Designing a minibinder against UPF0342 protein SZO_10960

How does a small protein grip a helical surface on which hydrophobic side chains lie among glutamines, serines and glutamates? Covering nonpolar groups is usually favorable, but a polar group that loses its water needs a new partner. This is the problem posed by our target, UPF0342 protein SZO_10960 from Streptococcus equi subsp. zooepidemicus.

Target sequence: MSQDIYDYANKLERAVRALPEYRKALEAREEIKADEAASQLFDEFVAVQEKLQGLMQTGQLPTETEQADIQALSQKIEANDLLKGYFNAQQALSIYVNDIERIVFAPLKDLAK

Starting binder, 63 residues: SKKEIEKEIKFLKALVFYVKFYAFNYLAEHAGEPGAKEYYNELKGFAEALEKKIKKLEKELKQ

A model of the two together, with the target as the first chain:
Amino acid sequence: MSQDIYDYANKLERAVRALPEYRKALEAREEIKADEAASQLFDEFVAVQEKLQGLMQTGQLPTETEQADIQALSQKIEANDLLKGYFNAQQALSIYVNDIERIVFAPLKDLAK
Amino acid sequence: SKKEIEKEIKFLKALVFYVKFYAFNYLAEHAGEPGAKEYYNELKGFAEALEKKIKKLEKELKQ
């Protein structure tokens, strides 16, 4: 019976996998992989993410040129239905994950008080 | 100027989008690793701070 907490954790994992937002994200990712234009745009997005991470690690701000590139790419993504759908589904999924984290950690937060 | 405020809002919104996307994928890849939750929370906090700045700028634009 000490496995009850892990049974609940496994049920939670299955519930997350059953979310429409999760299934939408998986489908969109596969559609992006199959679409050359969407794949190229996704690769550009990843490259910008890597640049931003580098800037944050060194405490640097993006240059005006980099800011313009970031803004232009964001507009291209907004115009691509596959990428827009993927990012929207992922954003909605992140809300569930944040709520679940808050619920799971509440007992530990109470112990620290 | 209103044009400069609008330009900053558009940039900040794009930055929020990139930071949130990165934060989620970082958590998915690194969940359970030492320091991963703390870094994820830092990224979320950064995105939230940017969102607050956007709201402030949008209010200024309407005045």

Nothing here is measured at the bench: all structures and effects on binding are computed. Each design is made from the best one so far, called the baseline, and compared with it. Mutations are always in the binder.

1. Problem: The starting binder cannot be placed reliably on the target, so Y18, in its first helix, has no known partners. What happens when Y18D trades this aromatic ring for a short acid? Solution: The design is expected to be a weaker binder and is set aside. Its placement is also uncertain, so contacts cannot explain the loss.

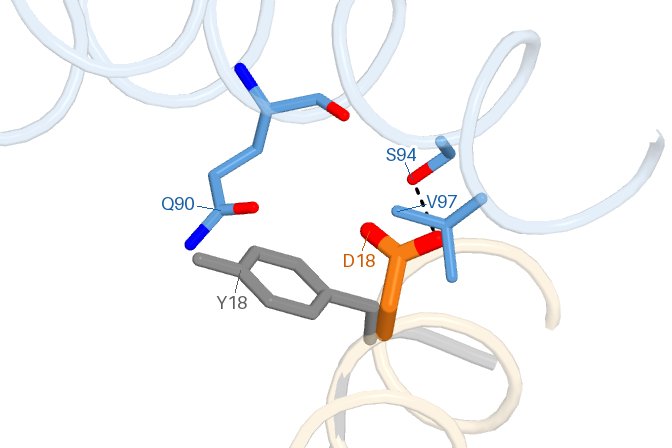
Y18D near target Q90, S94 and V97, with the old binder laid onto the new pose, the old side chain gray, the new one orange and target residues blue. Dashes in these pictures mark polar contacts in a single prediction; the text goes by what most predictions agree on, which may be fewer bonds.

2. Problem: Binder F11, also in helix 1, likewise has no assignable contacts. What does a small polar amide, F11N, do here? Solution: Predicted binding stays about the same. There is still no trustworthy pose to interpret, and the starting sequence remains the baseline.

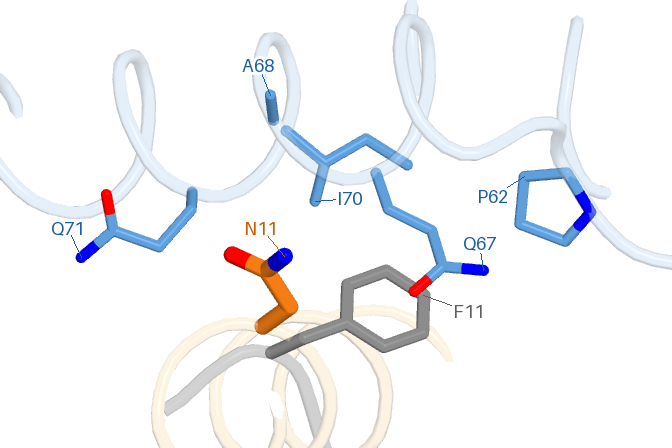
F11N with target P62, Q67, I70 and Q71.

3. Problem: K10E/F24D/K37Q puts two acids into helix 1 and removes a positive charge from helix 2, all at positions without established partners. How does this more negative binder fare? Solution: The combination is predicted to impair binding and is dropped. The binding mode remains unresolved, and no single mutation can be blamed.

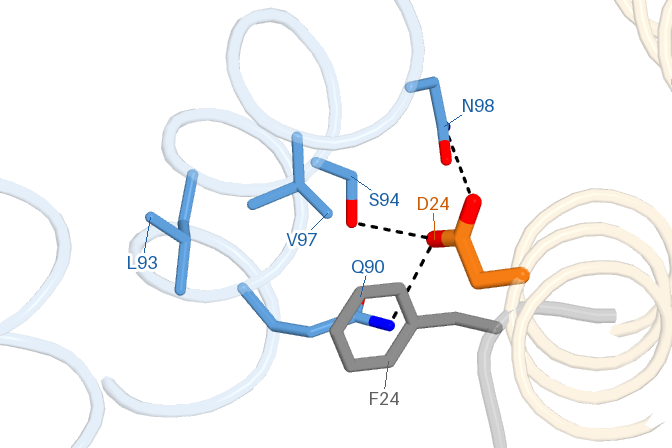
F24D with target Q90, L93, S94, V97 and N98.

4. Problem: F21L/F24D/K37Q leaves binder K10 alone and instead turns F21 of helix 1 into leucine. With the old contacts again unknown, what should we expect? Solution: The modelled interaction gets far stronger, and this design becomes the baseline. A defined pose appears, with binder L21 nestled against target F45, I77 and F87. Binder D24 lies against target Q90 and Q91 and hydrogen-bonds to S94, while binder Q37 hydrogen-bonds to target N98 and touches E101. Matching a leucine to a hydrophobic cluster and polar groups to a polar stretch plausibly helps, but the credit belongs to the set.

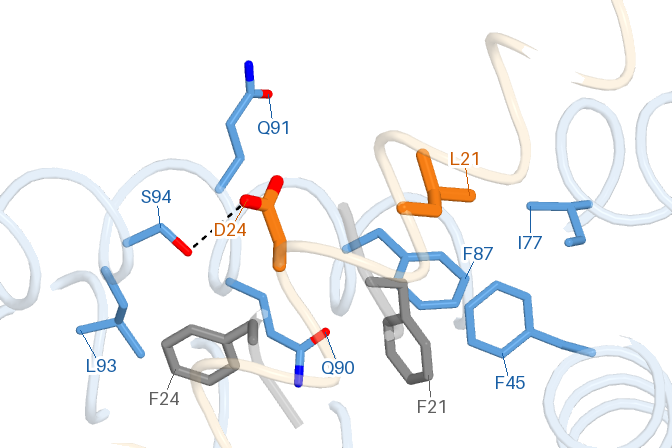
F21L/F24D with target F45, I77, F87, Q90, Q91 and S94.

5. Problem: Binder Q37 in helix 2 meets target N98 and E101. What follows if Q37K restores the lysine? Solution: Expected binding hardly moves, and the baseline keeps Q37. The lysine preserves the hydrogen bond to target N98 and adds a salt bridge with E101. The cost of stripping water from both charges may cancel their attraction.

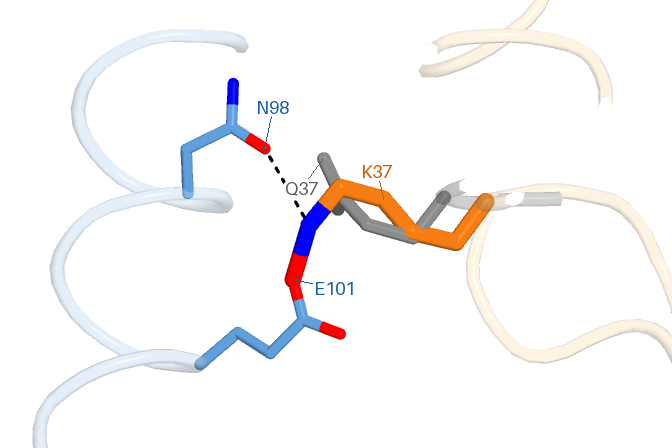
Q37K beside target N98 and E101.

6. Problem: Binder L27 in helix 1 rests on target S94 and V97. How does L27N, similar in size but polar, compare? Solution: The two are about even in predicted binding, so leucine stays. Asparagine keeps both contacts and hydrogen-bonds to target N98 and to the side chain and backbone of S94. These bonds may merely replace those the same groups make with water.

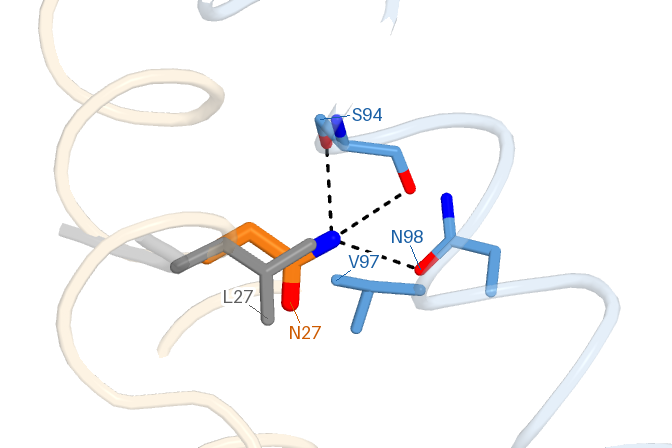
L27N beside target S94, V97 and N98.

7. Problem: Binder L43 in helix 2 touches target M56. What comes of placing a large indole there with L43W? Solution: This is expected to be a far weaker binder, and it is discarded. Tryptophan reaches target L52 and Q53 as well as M56, but binder V19 and Y22 lose touch with target L52, while binder L15 gains it. The bulky ring probably disturbs the seating of helix 1.

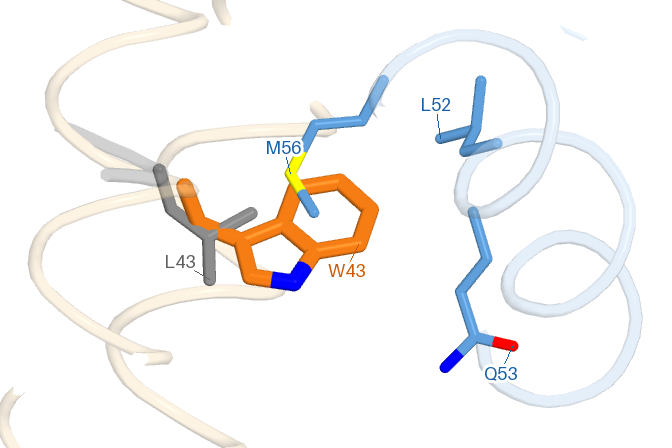
L43W with target L52, Q53 and M56.

8. Problem: Binder L21 in helix 1 sits among target F45, I77 and F87. What is the effect of L21K, a long chain with a charged tip? Solution: It is predicted to diminish binding, so leucine is retained. Lysine still meets both phenylalanines but not I77, and binder F46 comes away from target L52 and L55. The loss may reflect how this particular baseline shifts around the lysine, more than the charge alone.

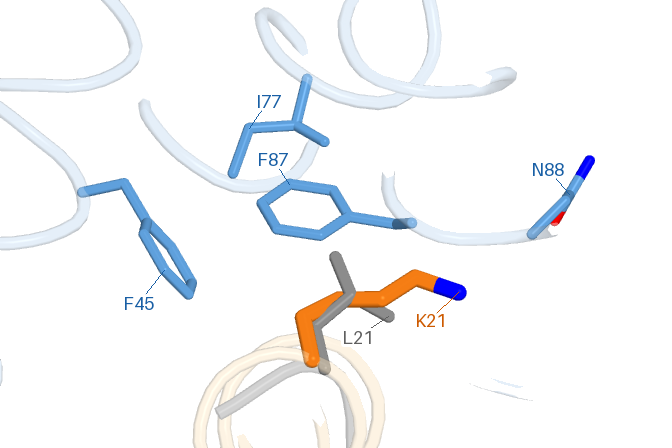
L21K with target F45, I77, F87 and N88.

9. Problem: Binder V19 in helix 1 leans on target L52. What does the larger, aromatic side chain of V19Y bring? Solution: The modelled interaction is essentially unchanged, and valine stays. Tyrosine contacts target L52 and M56 and hydrogen-bonds to the L52 backbone, but binder Y18 loses its bond to the backbone of target Q49. Gains and losses seem to balance.

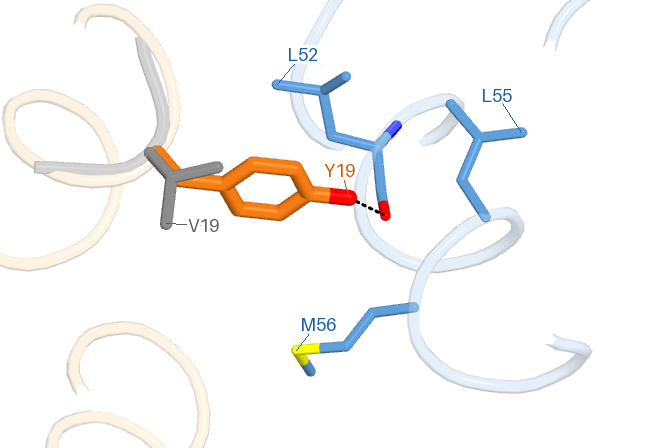
V19Y with target L52, L55 and M56.

10. Problem: Binder A14 in helix 1 lies against target I70 and Q71. What difference does one hydroxyl make in A14S? Solution: The mutation is predicted to improve binding and joins the baseline. Serine keeps the Q71 contact, and a backbone hydrogen bond links it to target S74, while binder L15 takes over the contact with target I70. Since the new bond uses the backbone, the benefit may come from a small resettling of the helix.

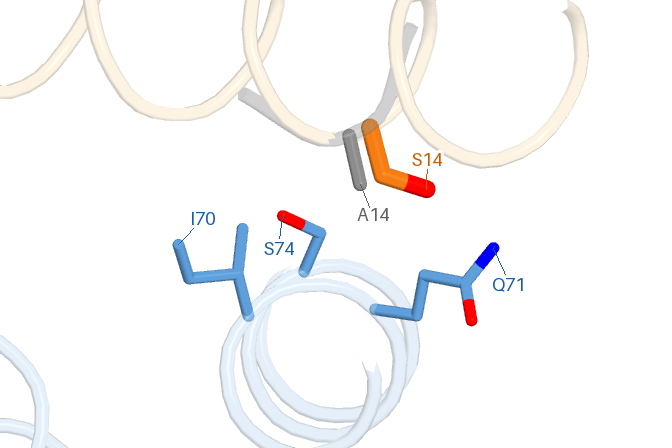
A14S with target I70, Q71 and S74.

11. Problem: Binder Q37 in helix 2 still hydrogen-bonds to target N98 and touches E101. What if Q37I makes it nonpolar? Solution: There is no clear change in predicted binding, so glutamine remains. Isoleucine keeps only the E101 contact, and binder Y40 also loses its hydrogen bond to target N98, while binder N25 gains one to target Q49. With glutamine, lysine and isoleucine faring alike, this position appears tolerant.

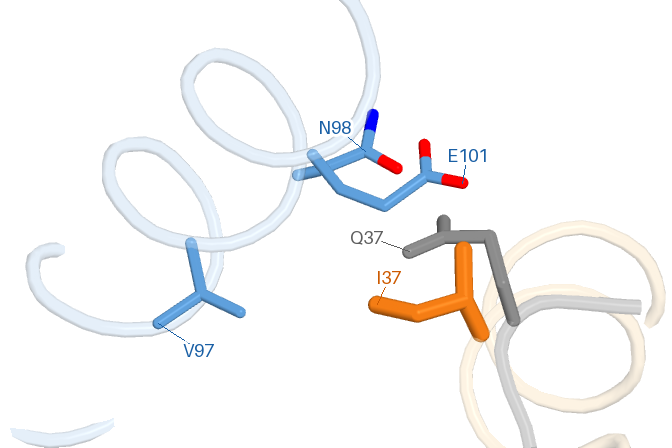
Q37I with target V97, N98 and E101.

12. Problem: Binder Y18 in helix 1 contacts target F45, V48, Q49, L52 and L73, and hydrogen-bonds to the backbones of F45 and Q49. How does the smaller, aliphatic Y18L fare? Solution: It is predicted to boost binding and is carried forward. Leucine gives up those bonds and settles against target I70, L73 and S74. Binder V19 regains target L52, and binder Y22 and Y39 reach target Q53, although binder S14 loses its bond to target S74. A compact hydrophobe may let its neighbors fit better, so a residue with many contacts is not necessarily the best choice.

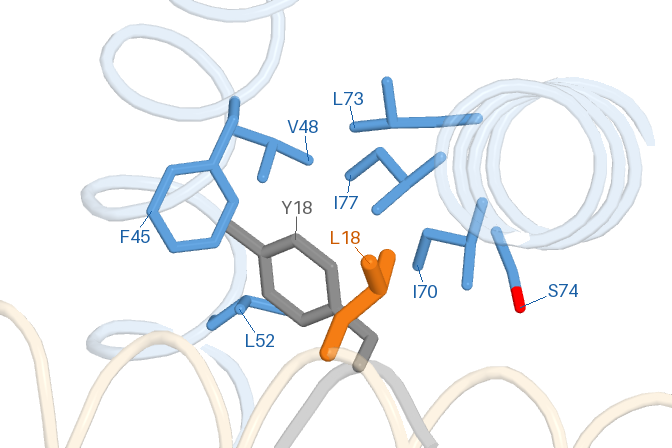
Y18L with target F45, V48, L52, I70, L73 and S74.

13. Problem: With S14 and L18 now in helix 1, binder L21 still touches target F45, I77 and F87. What does L21K do in this setting? Solution: Predicted binding holds roughly level, and the baseline keeps leucine. Lysine again contacts only the phenylalanines, but this time binder F46 loses nothing, and binder N25 and A28 gain contact with target Q90. The cost of a mutation seems to depend on the surrounding interface.

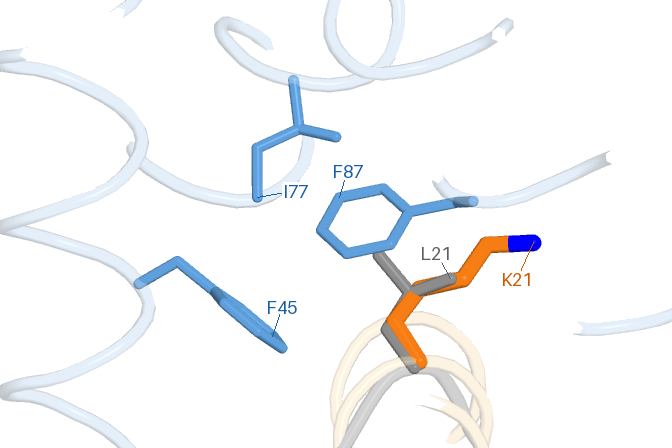
L21K with target F45, I77 and F87.

14. Problem: In helix 1, binder K10 grazes target Q71 and binder L27 rests on target S94 and V97. In helix 2, binder Y40 lies against target S94 and N98, hydrogen-bonding to the latter. What is the net effect of K10L/L27H/Y40N? Solution: The modelled interaction gets weaker, and the baseline stands. Binder L10 remains peripheral, and H27 keeps the leucine's contacts while adding hydrogen bonds to target S94, N98 and E101. Binder N40 finds no lasting partner, and D24 no longer lies against target Q90 and Q91. Losing the tyrosine is a plausible cause, but this design does not isolate it.

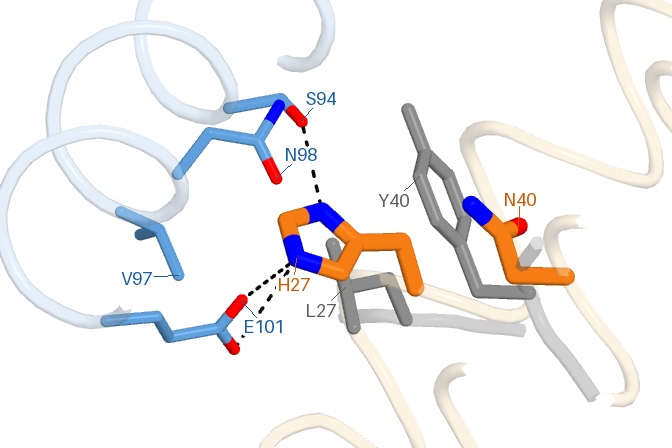
L27H/Y40N with target S94, V97, N98 and E101.

15. Problem: Binder A28 in helix 1 only brushes target Q90. What happens when A28L extends its reach? Solution: The design is expected to bind about as well as the baseline and is not adopted. Leucine meets target Q90 and L93, but binder Y22 parts from target Q53 and binder Y40 from target S94. The added packing may be offset by those losses.

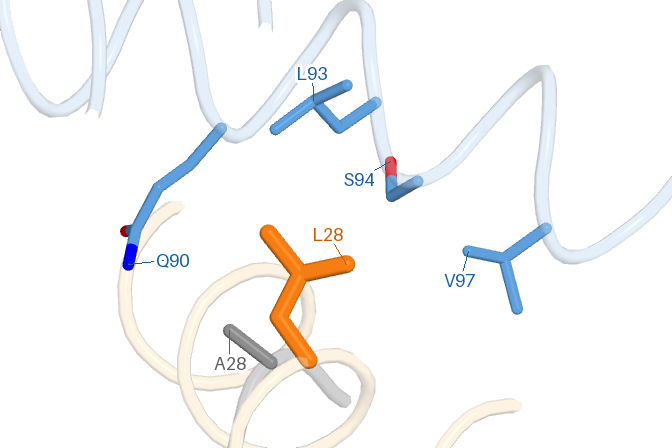
A28L with target Q90, L93, S94 and V97.

The best overall is design 12, which carries A14S/Y18L/F21L/F24D/K37Q. It is expected to be a far stronger binder than the start, and its interface is predicted with confidence.

Final sequence: SKKEIEKEIKFLKSLVFLVKLYADNYLAEHAGEPGAQEYYNELKGFAEALEKKIKKLEKELKQ

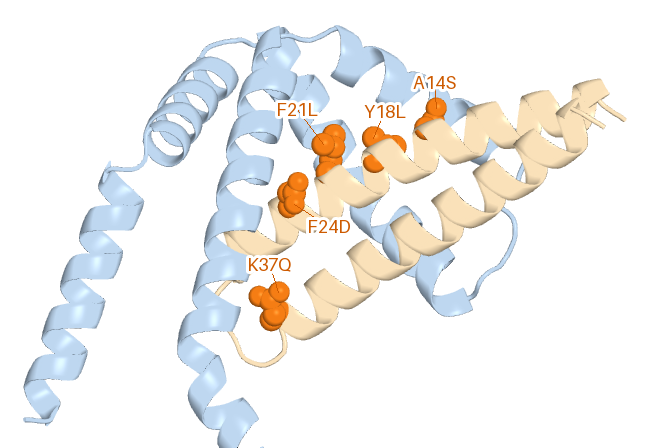
The whole final complex, with the target pale blue, the binder pale orange and the side chains of A14S/Y18L/F21L/F24D/K37Q as orange spheres.

What, then, does this target want? The predictions favor compact hydrophobic side chains in the middle of helix 1: binder L18 against target I70, L73 and S74, and binder L21 against target F45, I77 and F87. Beside them they favor serine at binder position 14, facing target Q71, and, as part of a combined change, aspartate at 24, bonded to target S94. Binder F11 and F17 extend the interface along the target from P62 to E78, though their contributions are not established. On helix 2, binder Y39, L43 and F46 gather around target M56, and binder Y40 offers a ring and a hydrogen bond to target N98.

The predictions argue against tryptophan at binder position 43, against the combination that shortens Y40 and, in one setting, against lysine at 21. Binder positions 19, 27, 28 and 37 tolerate other side chains, but extra hydrogen bonds, a salt bridge or more packing there bring no predicted gain. The modelled interaction appears to depend most on how well the two helices sit on the target as a whole.